# Side-chain variants of a minibinder against SarZ

Target, the HTH-type transcriptional regulator SarZ: MKTLPASQQDYLALDNQFCFALYSASLAMTKTYKPLLDELGLTYPQYLVMLVLWKQDDILVKEIGEALYLDSGTLTPLLKRLEAVEIISRQRDASDERQVRIRLTETGRRLRRLAAKIPLEILCASGQDASQLAKLRTQLQQLRSALQDAQAD

Starting design, a 68-residue minibinder: SEPAERGDLEFSKAILINEFEIYKDDPGLEEFFEELLSAIHFFFRKHGYREETFQKVKQFAEELLARR

A model of the two together, with the target as the first chain:
């Protein structure tokens, strides 16, 4: 029996799929964050919400959704859990009662200090230097933009 | 490598500047900086960077704290 070439279907081999490399790296990244975020009482999607709020407190749910590429249906359960543990408050917007406004509580503001070391811990776990991760981030942002532009056409 | 070490030195200073501007009036700032420096030091050692390079970060942190 002849040994088949290592890449008999190399375009369709799993190890050659860029989409799977992206997907599996994302899974590994989320798992790396988990023990770090457990100390803050946050899941990874909740952590992303907090990153938005720590930069810009007092914003609409739809603005958080725009920053994270998530719709309000996905965000509402995350925000309700953060409200239940008193990390944020949710109130109807004074100028448009159909919209919901999000504010940090004092507890939510204090969490930022605990999160400040997480980027360094991720750098350490990744084996990358800051410049390498920044270049990769830029390339991924460019890919996302190109894919989004193709969808609009 | 030396470019990576130099880049991470500057990245570490940028972190300290950003956190100083946010927390400079916080009475826990010195303890917070000690926590940041410990994390930076561990990161540098894991990457094989020179202790001299970490001491530059530490000195920069001390200079920021003195500006309070």
């Amino acid at each position: 029996m002849k040994t088949l070439p290592a890449s008999q279907q190399d375009y369709l081999a799993l190890d050659n799929q860029f989409c799977f490399a992206l997907y599996s790296a994302s899974l590994a990244m989320t798992k790396t964050y988990k023990p770090l975020l457990d100390e803050l009482g946050l899941t990874y999607p909740q952590y992303l919400v907090m990153l938005v709020l720590w930069k810009q407190d007092d914003i609409l749910v739809k603005e958080i959704g725009e920053a994270l590429y998530l719709d309000s249906g996905t965000l509402t359960p995350l925000l309700k859990r953060l409200e239940a543990v008193e990390i944020i408050s949710r109130q109807r917007d004074a100028s448009d009662e159909r919209q919901v406004r999000i504010r940090l509580t004092e507890t939510g503001r204090r969490l930022r200090r605990l999160a400040a070391k997480i980027p360094l811990e991720i750098l350490c776990a990744s084996g990358q230097d800051a410049s390498q991760l920044a270049k990769l981030r830029t390339q991924l942002q460019q890919l996302r933009s190109a894919l989004q532009d193709a969808q609009a056409d | 490598s030396e470019p990576a070490e130099r880049g991470d030195l500057e990245f570490s200073k940028a972190i300290l500047i950003n956190e100083f501007e946010i927390y400079k009036d916080d009475p826990g700032l010195e303890e917070f900086f000690e926590e940041l420096l410990s994390a930076i030091h561990f990161f540098f050692r894991k990457h094989g960077y020179r202790e001299e390079t970490f001491q530059k970060v530490k000195q920069f942190a001390e200079e920021l704290l003195a500006r309070r």

All structures and outcomes described here are computed, and none rests on a binding measurement.

The site runs from target Arg112 to Ala130. It begins with the basic Arg112, Arg113 and Lys117, continues along a largely nonpolar helical surface including Ala116, Leu120, Leu123 and Cys124, and ends around a loop bearing Gln128 and Asp129. The binder meets it with helices 1 and 2. Each variant is made from, and compared with, the best design so far, called the template. All edits are in the binder, and residues numbered above 100 belong to the target.

## 1. Phe32Leu

With Phe32Leu, predicted binding comes out stronger than for the starting design. On helix 2, Phe32 rests against target Arg113 and Ala116, whereas leucine touches only Arg113. Meanwhile, binder Glu31 gains a salt bridge to Arg113 and Leu36 reaches Lys117, suggesting that the smaller side chain lets its neighbors settle closer. This variant becomes the template.

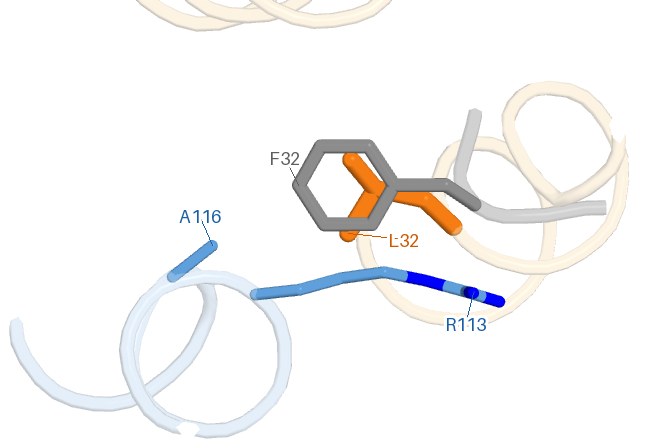
Phe32Leu beside target Arg113 and Ala116, with the old side chain gray, the new one orange and target residues blue. Here and below, any dashes link polar atoms that lie close in one sampled model; the description keeps to bonds found in a majority of the models.

## 2. Tyr23Phe

Tyr23Phe has an unfavorable predicted effect on binding. The helix 1 ring still lies against target Arg112 and Arg113, but the hydrogen bonds to Arg112 and the Arg113 backbone disappear. The missing hydroxyl is the likely cause, and Tyr23 stays.

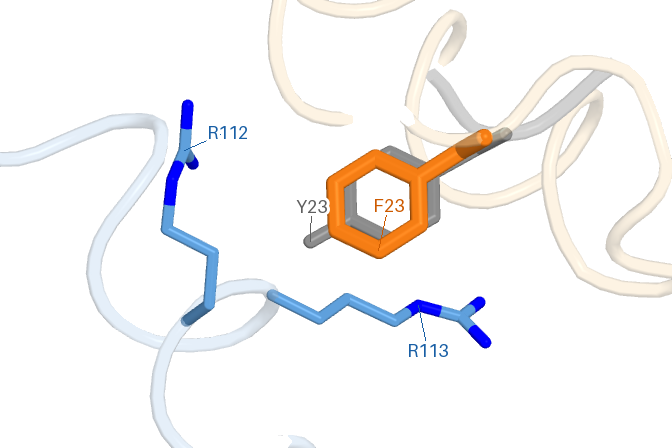
Tyr23Phe beside target Arg112 and Arg113.

## 3. Lys46Glu

Lys46Glu is predicted to leave affinity for the target about as it is. Either side chain contacts target Cys124 from helix 2, and binder His47 now touches that cysteine too. The sign of the charge seems to matter little here, and the template keeps Lys46.

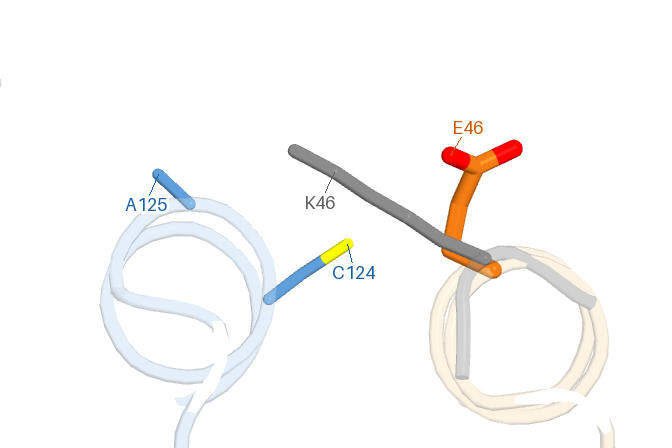
Lys46Glu with target Cys124 and Ala125.

## 4. Lys46Tyr

The modelled affinity of the Lys46Tyr variant falls far behind the template's. Lysine lies against target Cys124, but the variant cannot be placed reliably, so its contacts are unknown. Since glutamate is tolerated, the difficulty may be a bulky ring where a flexible chain fits. Lys46 remains.

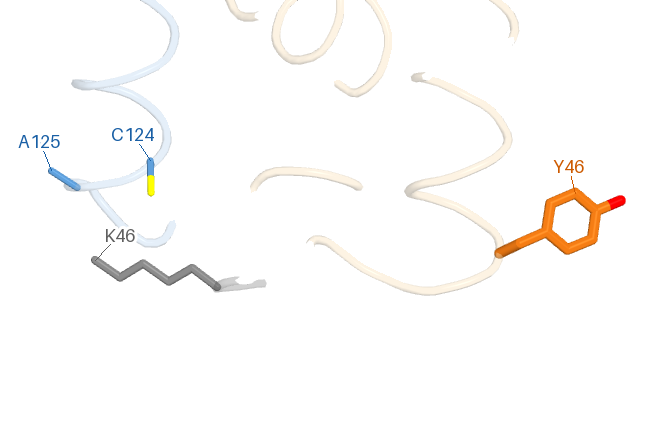
Lys46Tyr laid onto the template's pose, near target Cys124 and Ala125.

## 5. Phe43Asn

For Phe43Asn, the computed change in binding is negligible. The helix 2 phenylalanine covers target Leu123 and Cys124, while asparagine reaches only Cys124. A new contact between binder Phe11 and target Leu120 may offset the loss. The edit is not carried forward.

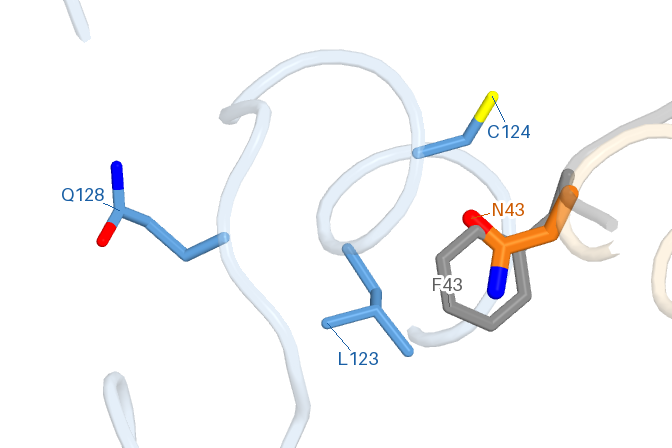
Phe43Asn with target Leu123, Cys124 and Gln128.

## 6. Asp8Asn, Leu32Asp and Lys46Ile

With Asp8Asn, Leu32Asp and Lys46Ile, predicted binding is far weaker than for the template, which stands. In the template, Asp8 on helix 1 touches target Asp129 and hydrogen-bonds to the Ala130 backbone, Leu32 meets Arg113, and Lys46 meets Cys124. No dependable arrangement emerges for the variant. Partly burying a charge at position 32 could be costly, but the edits cannot be judged separately.

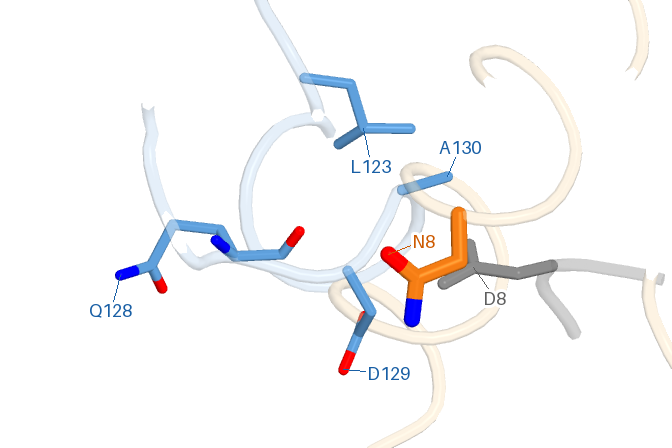
Asp8Asn laid onto the template's pose, near target Leu123, Gln128, Asp129 and Ala130.

## 7. Leu36Ser

The predicted effect of Leu36Ser on binding is strongly unfavorable. Leu36 sits on helix 2 against target Ala116 and Lys117, and with serine the binder's position becomes uncertain. A short polar side chain probably cannot cover this nonpolar patch. Leu36 is retained.

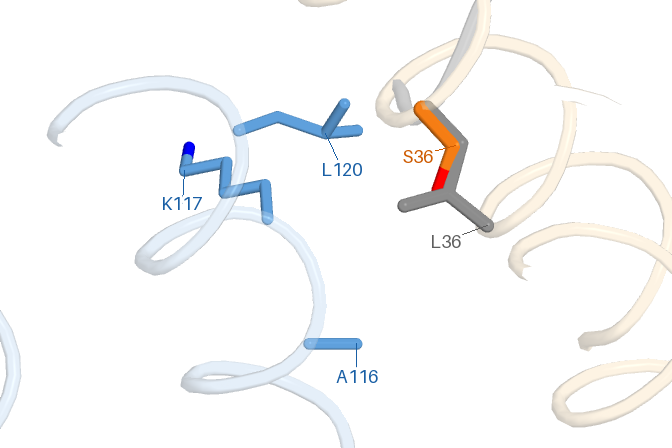
Leu36Ser laid onto the template's pose, near target Ala116, Lys117 and Leu120.

## 8. Asp8Asn, Tyr23Phe and Leu36Tyr

Together, Asp8Asn, Tyr23Phe and Leu36Tyr are expected to weaken affinity greatly. They alter the partner of the target Ala130 backbone, remove the hydroxyl that bonds to Arg112, and enlarge the side chain facing Ala116 and Lys117. Tyr23Phe is already unfavorable alone, and crowding at position 36 may add to it, though no reliable complex is available to confirm this. None is kept.

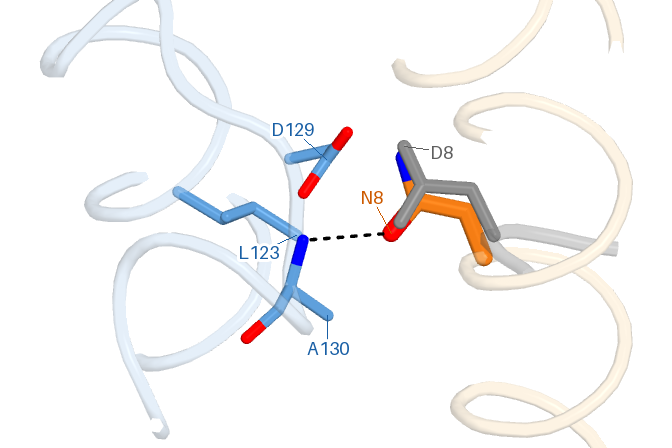
Asp8Asn with target Leu123, Asp129 and Ala130.

## 9. Leu32Trp

Set against the template, the Leu32Trp variant comes out far behind in predicted affinity. Leucine contacts target Arg113, whereas tryptophan leaves the binding mode unresolved. The order of leucine, then phenylalanine, then tryptophan suggests limited room here. Leu32 stays.

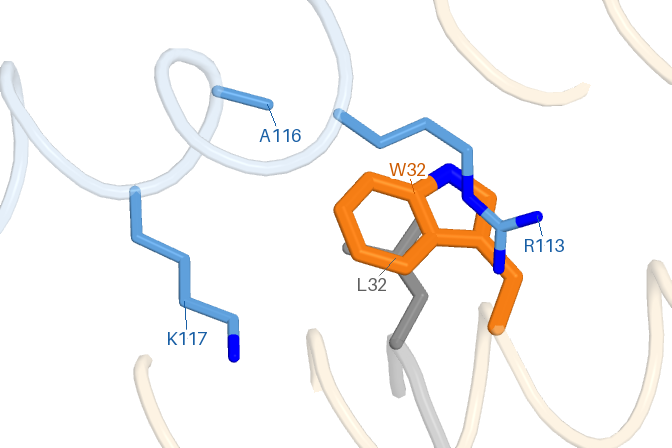
Leu32Trp with target Arg113, Ala116 and Lys117.

## 10. Glu19Asp, Leu32Phe and Phe43Arg

For Glu19Asp, Leu32Phe and Phe43Arg, the computed change in binding is a large decrease. The edits shorten the helix 1 acid that pairs with target Arg112, restore the less favored ring beside Arg113, and bring a charge to the position facing Leu123 and Cys124. Any could contribute, and the variant has no trustworthy placement. The template is unchanged.

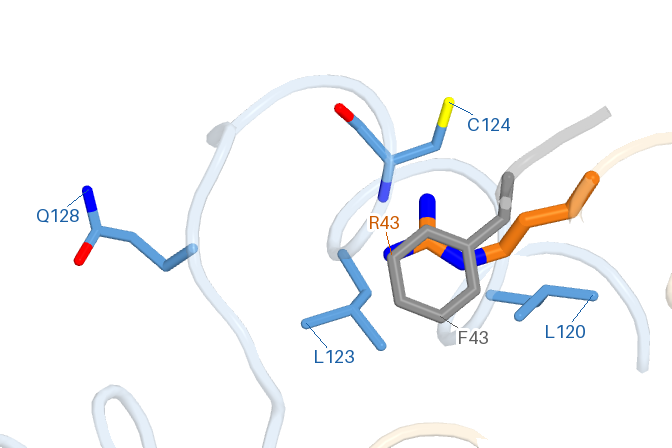
Phe43Arg with target Leu120, Leu123, Cys124 and Gln128.

## 11. Tyr23Leu

With Tyr23Leu, modelled binding is weaker than for the template. Tyrosine both lies against and hydrogen-bonds to target Arg112 and Arg113, while leucine makes no lasting target contact. As phenylalanine also falls short, the position appears to want a hydroxyl held out at the end of a ring. Tyr23 is kept.

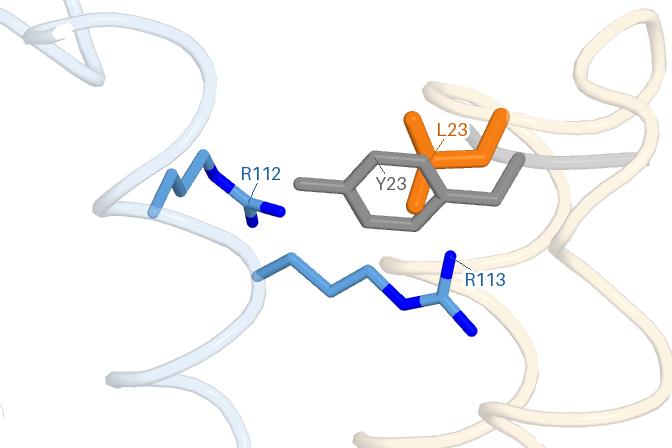
Tyr23Leu beside target Arg112 and Arg113.

## 12. Asp8Tyr, Lys46Met and Tyr49Arg

Asp8Tyr, Lys46Met and Tyr49Arg have a strongly unfavorable predicted effect on binding. In the template, Asp8 bonds to the target Ala130 backbone, Lys46 meets Cys124, and the loop residue Tyr49 only grazes Asp129. Replacing the small hydrogen-bond acceptor at position 8 is one possible cause, but the variant's geometry is too uncertain to tell. All three edits are dropped.

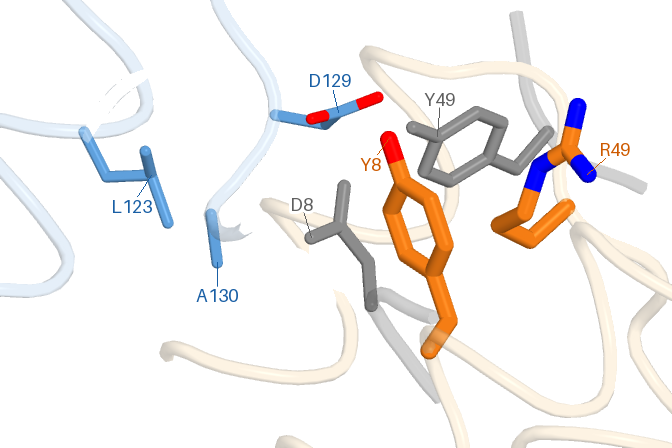
Asp8Tyr and Tyr49Arg with target Leu123, Asp129 and Ala130.

## 13. Ile15Tyr

Ile15Tyr is predicted to improve affinity for the target greatly. On helix 1, isoleucine touches only target Leu120. Tyrosine keeps that contact, extends over Pro119 and hydrogen-bonds to the Ala116 backbone. Elsewhere, binder Leu36 reaches Leu120 and His47 settles against Gln128, while Glu31 loses its salt bridge to Arg113. Fuller coverage of the nonpolar surface by a flat ring plausibly explains the gain. This variant becomes the template.

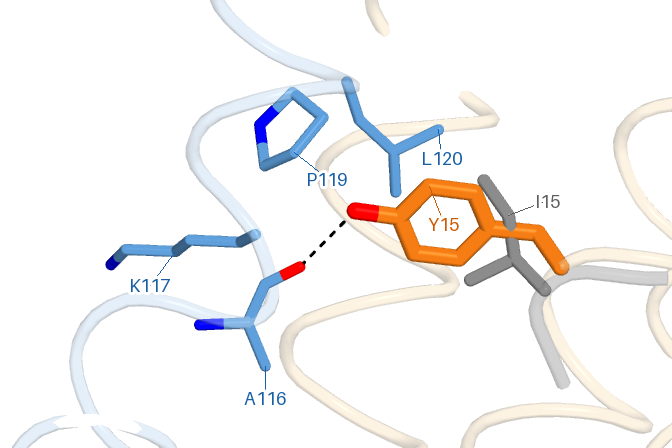
Ile15Tyr with target Ala116, Lys117, Pro119 and Leu120.

## 14. Phe43His

The predicted affinity of the Phe43His variant comes out about even with the template's. Histidine preserves the contacts with target Leu123 and Cys124. Taken with the asparagine result, this suggests that position 43 accepts neutral polar side chains without profiting from them. Phe43 remains.

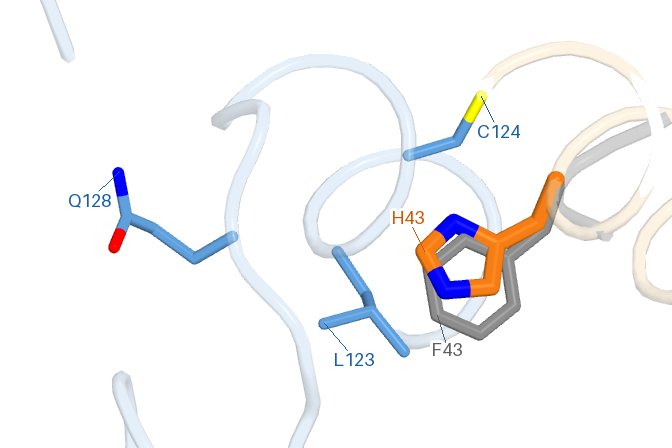
Phe43His with target Leu123, Cys124 and Gln128.

## 15. Ala39Val, Phe42Arg and His47Met

For Ala39Val, Phe42Arg and His47Met, the computed change in binding is an increase. All lie on helix 2. Val39 keeps alanine's contact with target Leu120 and adds Glu121. Arg42 exchanges the ring's contact with Cys124 for a salt bridge to Glu121. Met47 gives up histidine's hydrogen bond to the Gln128 backbone but lies along Gly127 as well as Gln128 and Asp129. Binder Lys46 also gains a hydrogen bond to the Ala125 backbone.

Charge pairing and closer packing may both help, although no edit is tested alone. All three enter the template.

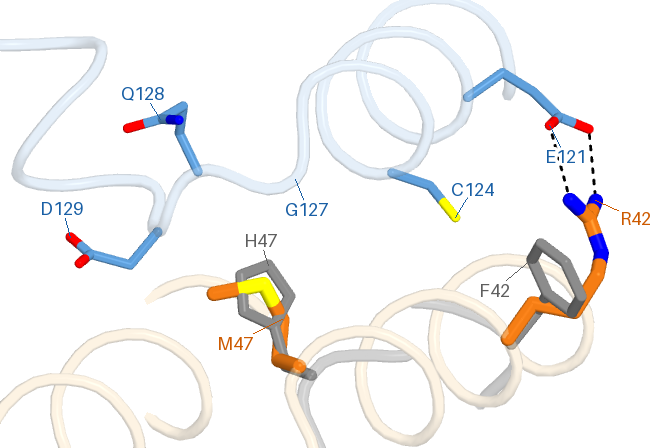
His47Met and Phe42Arg with target Glu121, Cys124, Gly127, Gln128 and Asp129.

## 16. Tyr15Trp, Glu19Ala and Glu35Arg

With Tyr15Trp, Glu19Ala and Glu35Arg, predicted binding is far weaker than for the template. Tryptophan retains tyrosine's contacts, and binder Phe11 gains one with target Leu120. However, Ala19 loses the salt bridge to Arg112, binder Tyr23 loses its hydrogen bond to the same arginine, and Arg35 replaces a salt bridge to Arg113 with a nearby like charge. Disrupted charge pairing is the likeliest explanation, though the edits are not separated. None is carried forward.

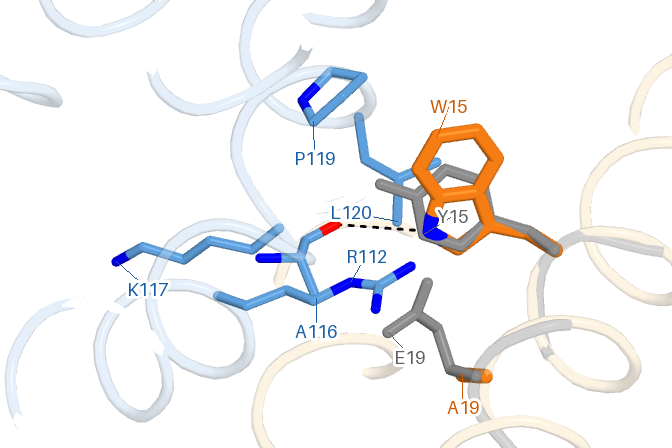
Tyr15Trp and Glu19Ala with target Arg112, Ala116, Lys117, Pro119 and Leu120.

## 17. Tyr15Phe

Tyr15Phe has essentially no predicted effect on binding. The ring still covers target Pro119 and Leu120, but the hydrogen bond to the Ala116 backbone is gone. Binder Glu35 gains a salt bridge to Lys117, and Leu32 loses touch with Arg113. The ring thus appears to matter more than the hydroxyl, although the new salt bridge may compensate. Tyr15 stays.

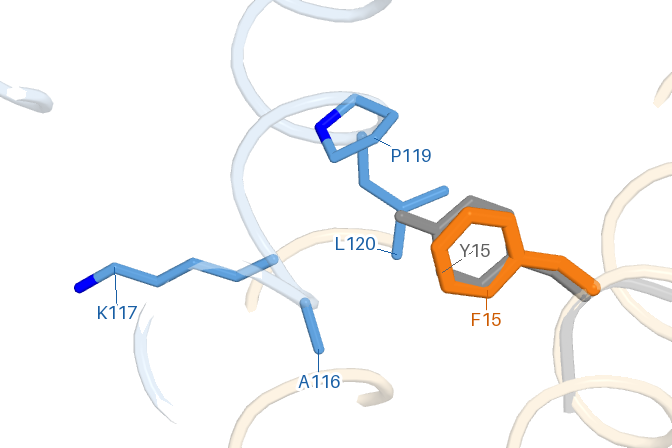
Tyr15Phe with target Ala116, Lys117, Pro119 and Leu120.

## 18. Asp8Pro, Leu36Arg and Phe43Met

Asp8Pro, Leu36Arg and Phe43Met are expected to weaken affinity sharply, and no well-defined complex results. Proline removes the side chain that bonds to the target Ala130 backbone and may distort helix 1. Arginine puts a positive charge where leucine met Lys117 and Leu120. Methionine, facing Leu123 and Cys124 from a fairly tolerant position, seems less suspect, but the effects are not isolated. The template stands.

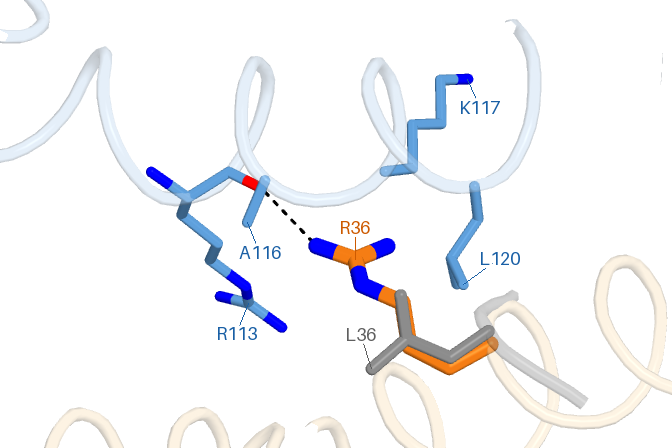
Leu36Arg with target Arg113, Ala116, Lys117 and Leu120.

## The final design and what the target favors

The best design overall is variant 15: SEPAERGDLEFSKAYLINEFEIYKDDPGLEELFEELLSVIHRFFRKMGYREETFQKVKQFAEELLARR

It carries Ile15Tyr, Phe32Leu, Ala39Val, Phe42Arg and His47Met. Its interface is modelled with confidence, and its predicted binding is far stronger than that of the starting design.

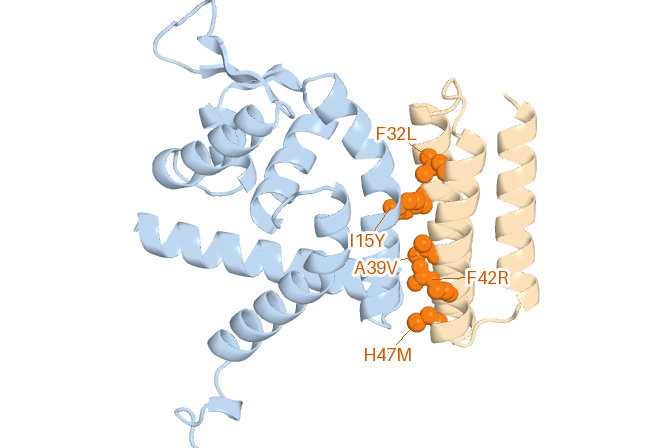
The whole final complex, with the target pale blue, the binder pale orange and side chains that differ from the start as orange spheres.

The predictions favor a nonpolar center flanked by matched polar groups. At the center, binder position 15 wants an aromatic ring, tyrosine or phenylalanine, over target Pro119 and Leu120, and leucine suits positions 32 and 36. Binder Phe11 and Ile40 add nonpolar contacts but are never varied.

At the basic end of the site, the favored arrangement is Tyr23 with its hydroxyl, plus Glu19 and Glu35 opposite target Arg112 and Arg113. Further along, Val39, Arg42 and Met47 are favored as a group, engaging target Glu121 and the loop. Binder Asp8 holds the Ala130 backbone, though its individual worth is untested. Position 43 tolerates asparagine or histidine, and position 46 tolerates glutamate.

The predictions argue against large rings at positions 32 and 46, serine at 36, and loss of the hydroxyl at 23. On the less direct evidence of combined edits, they also discourage removing or reversing the acids that face the target's arginines, placing charges at 32 or 36, and introducing proline at position 8.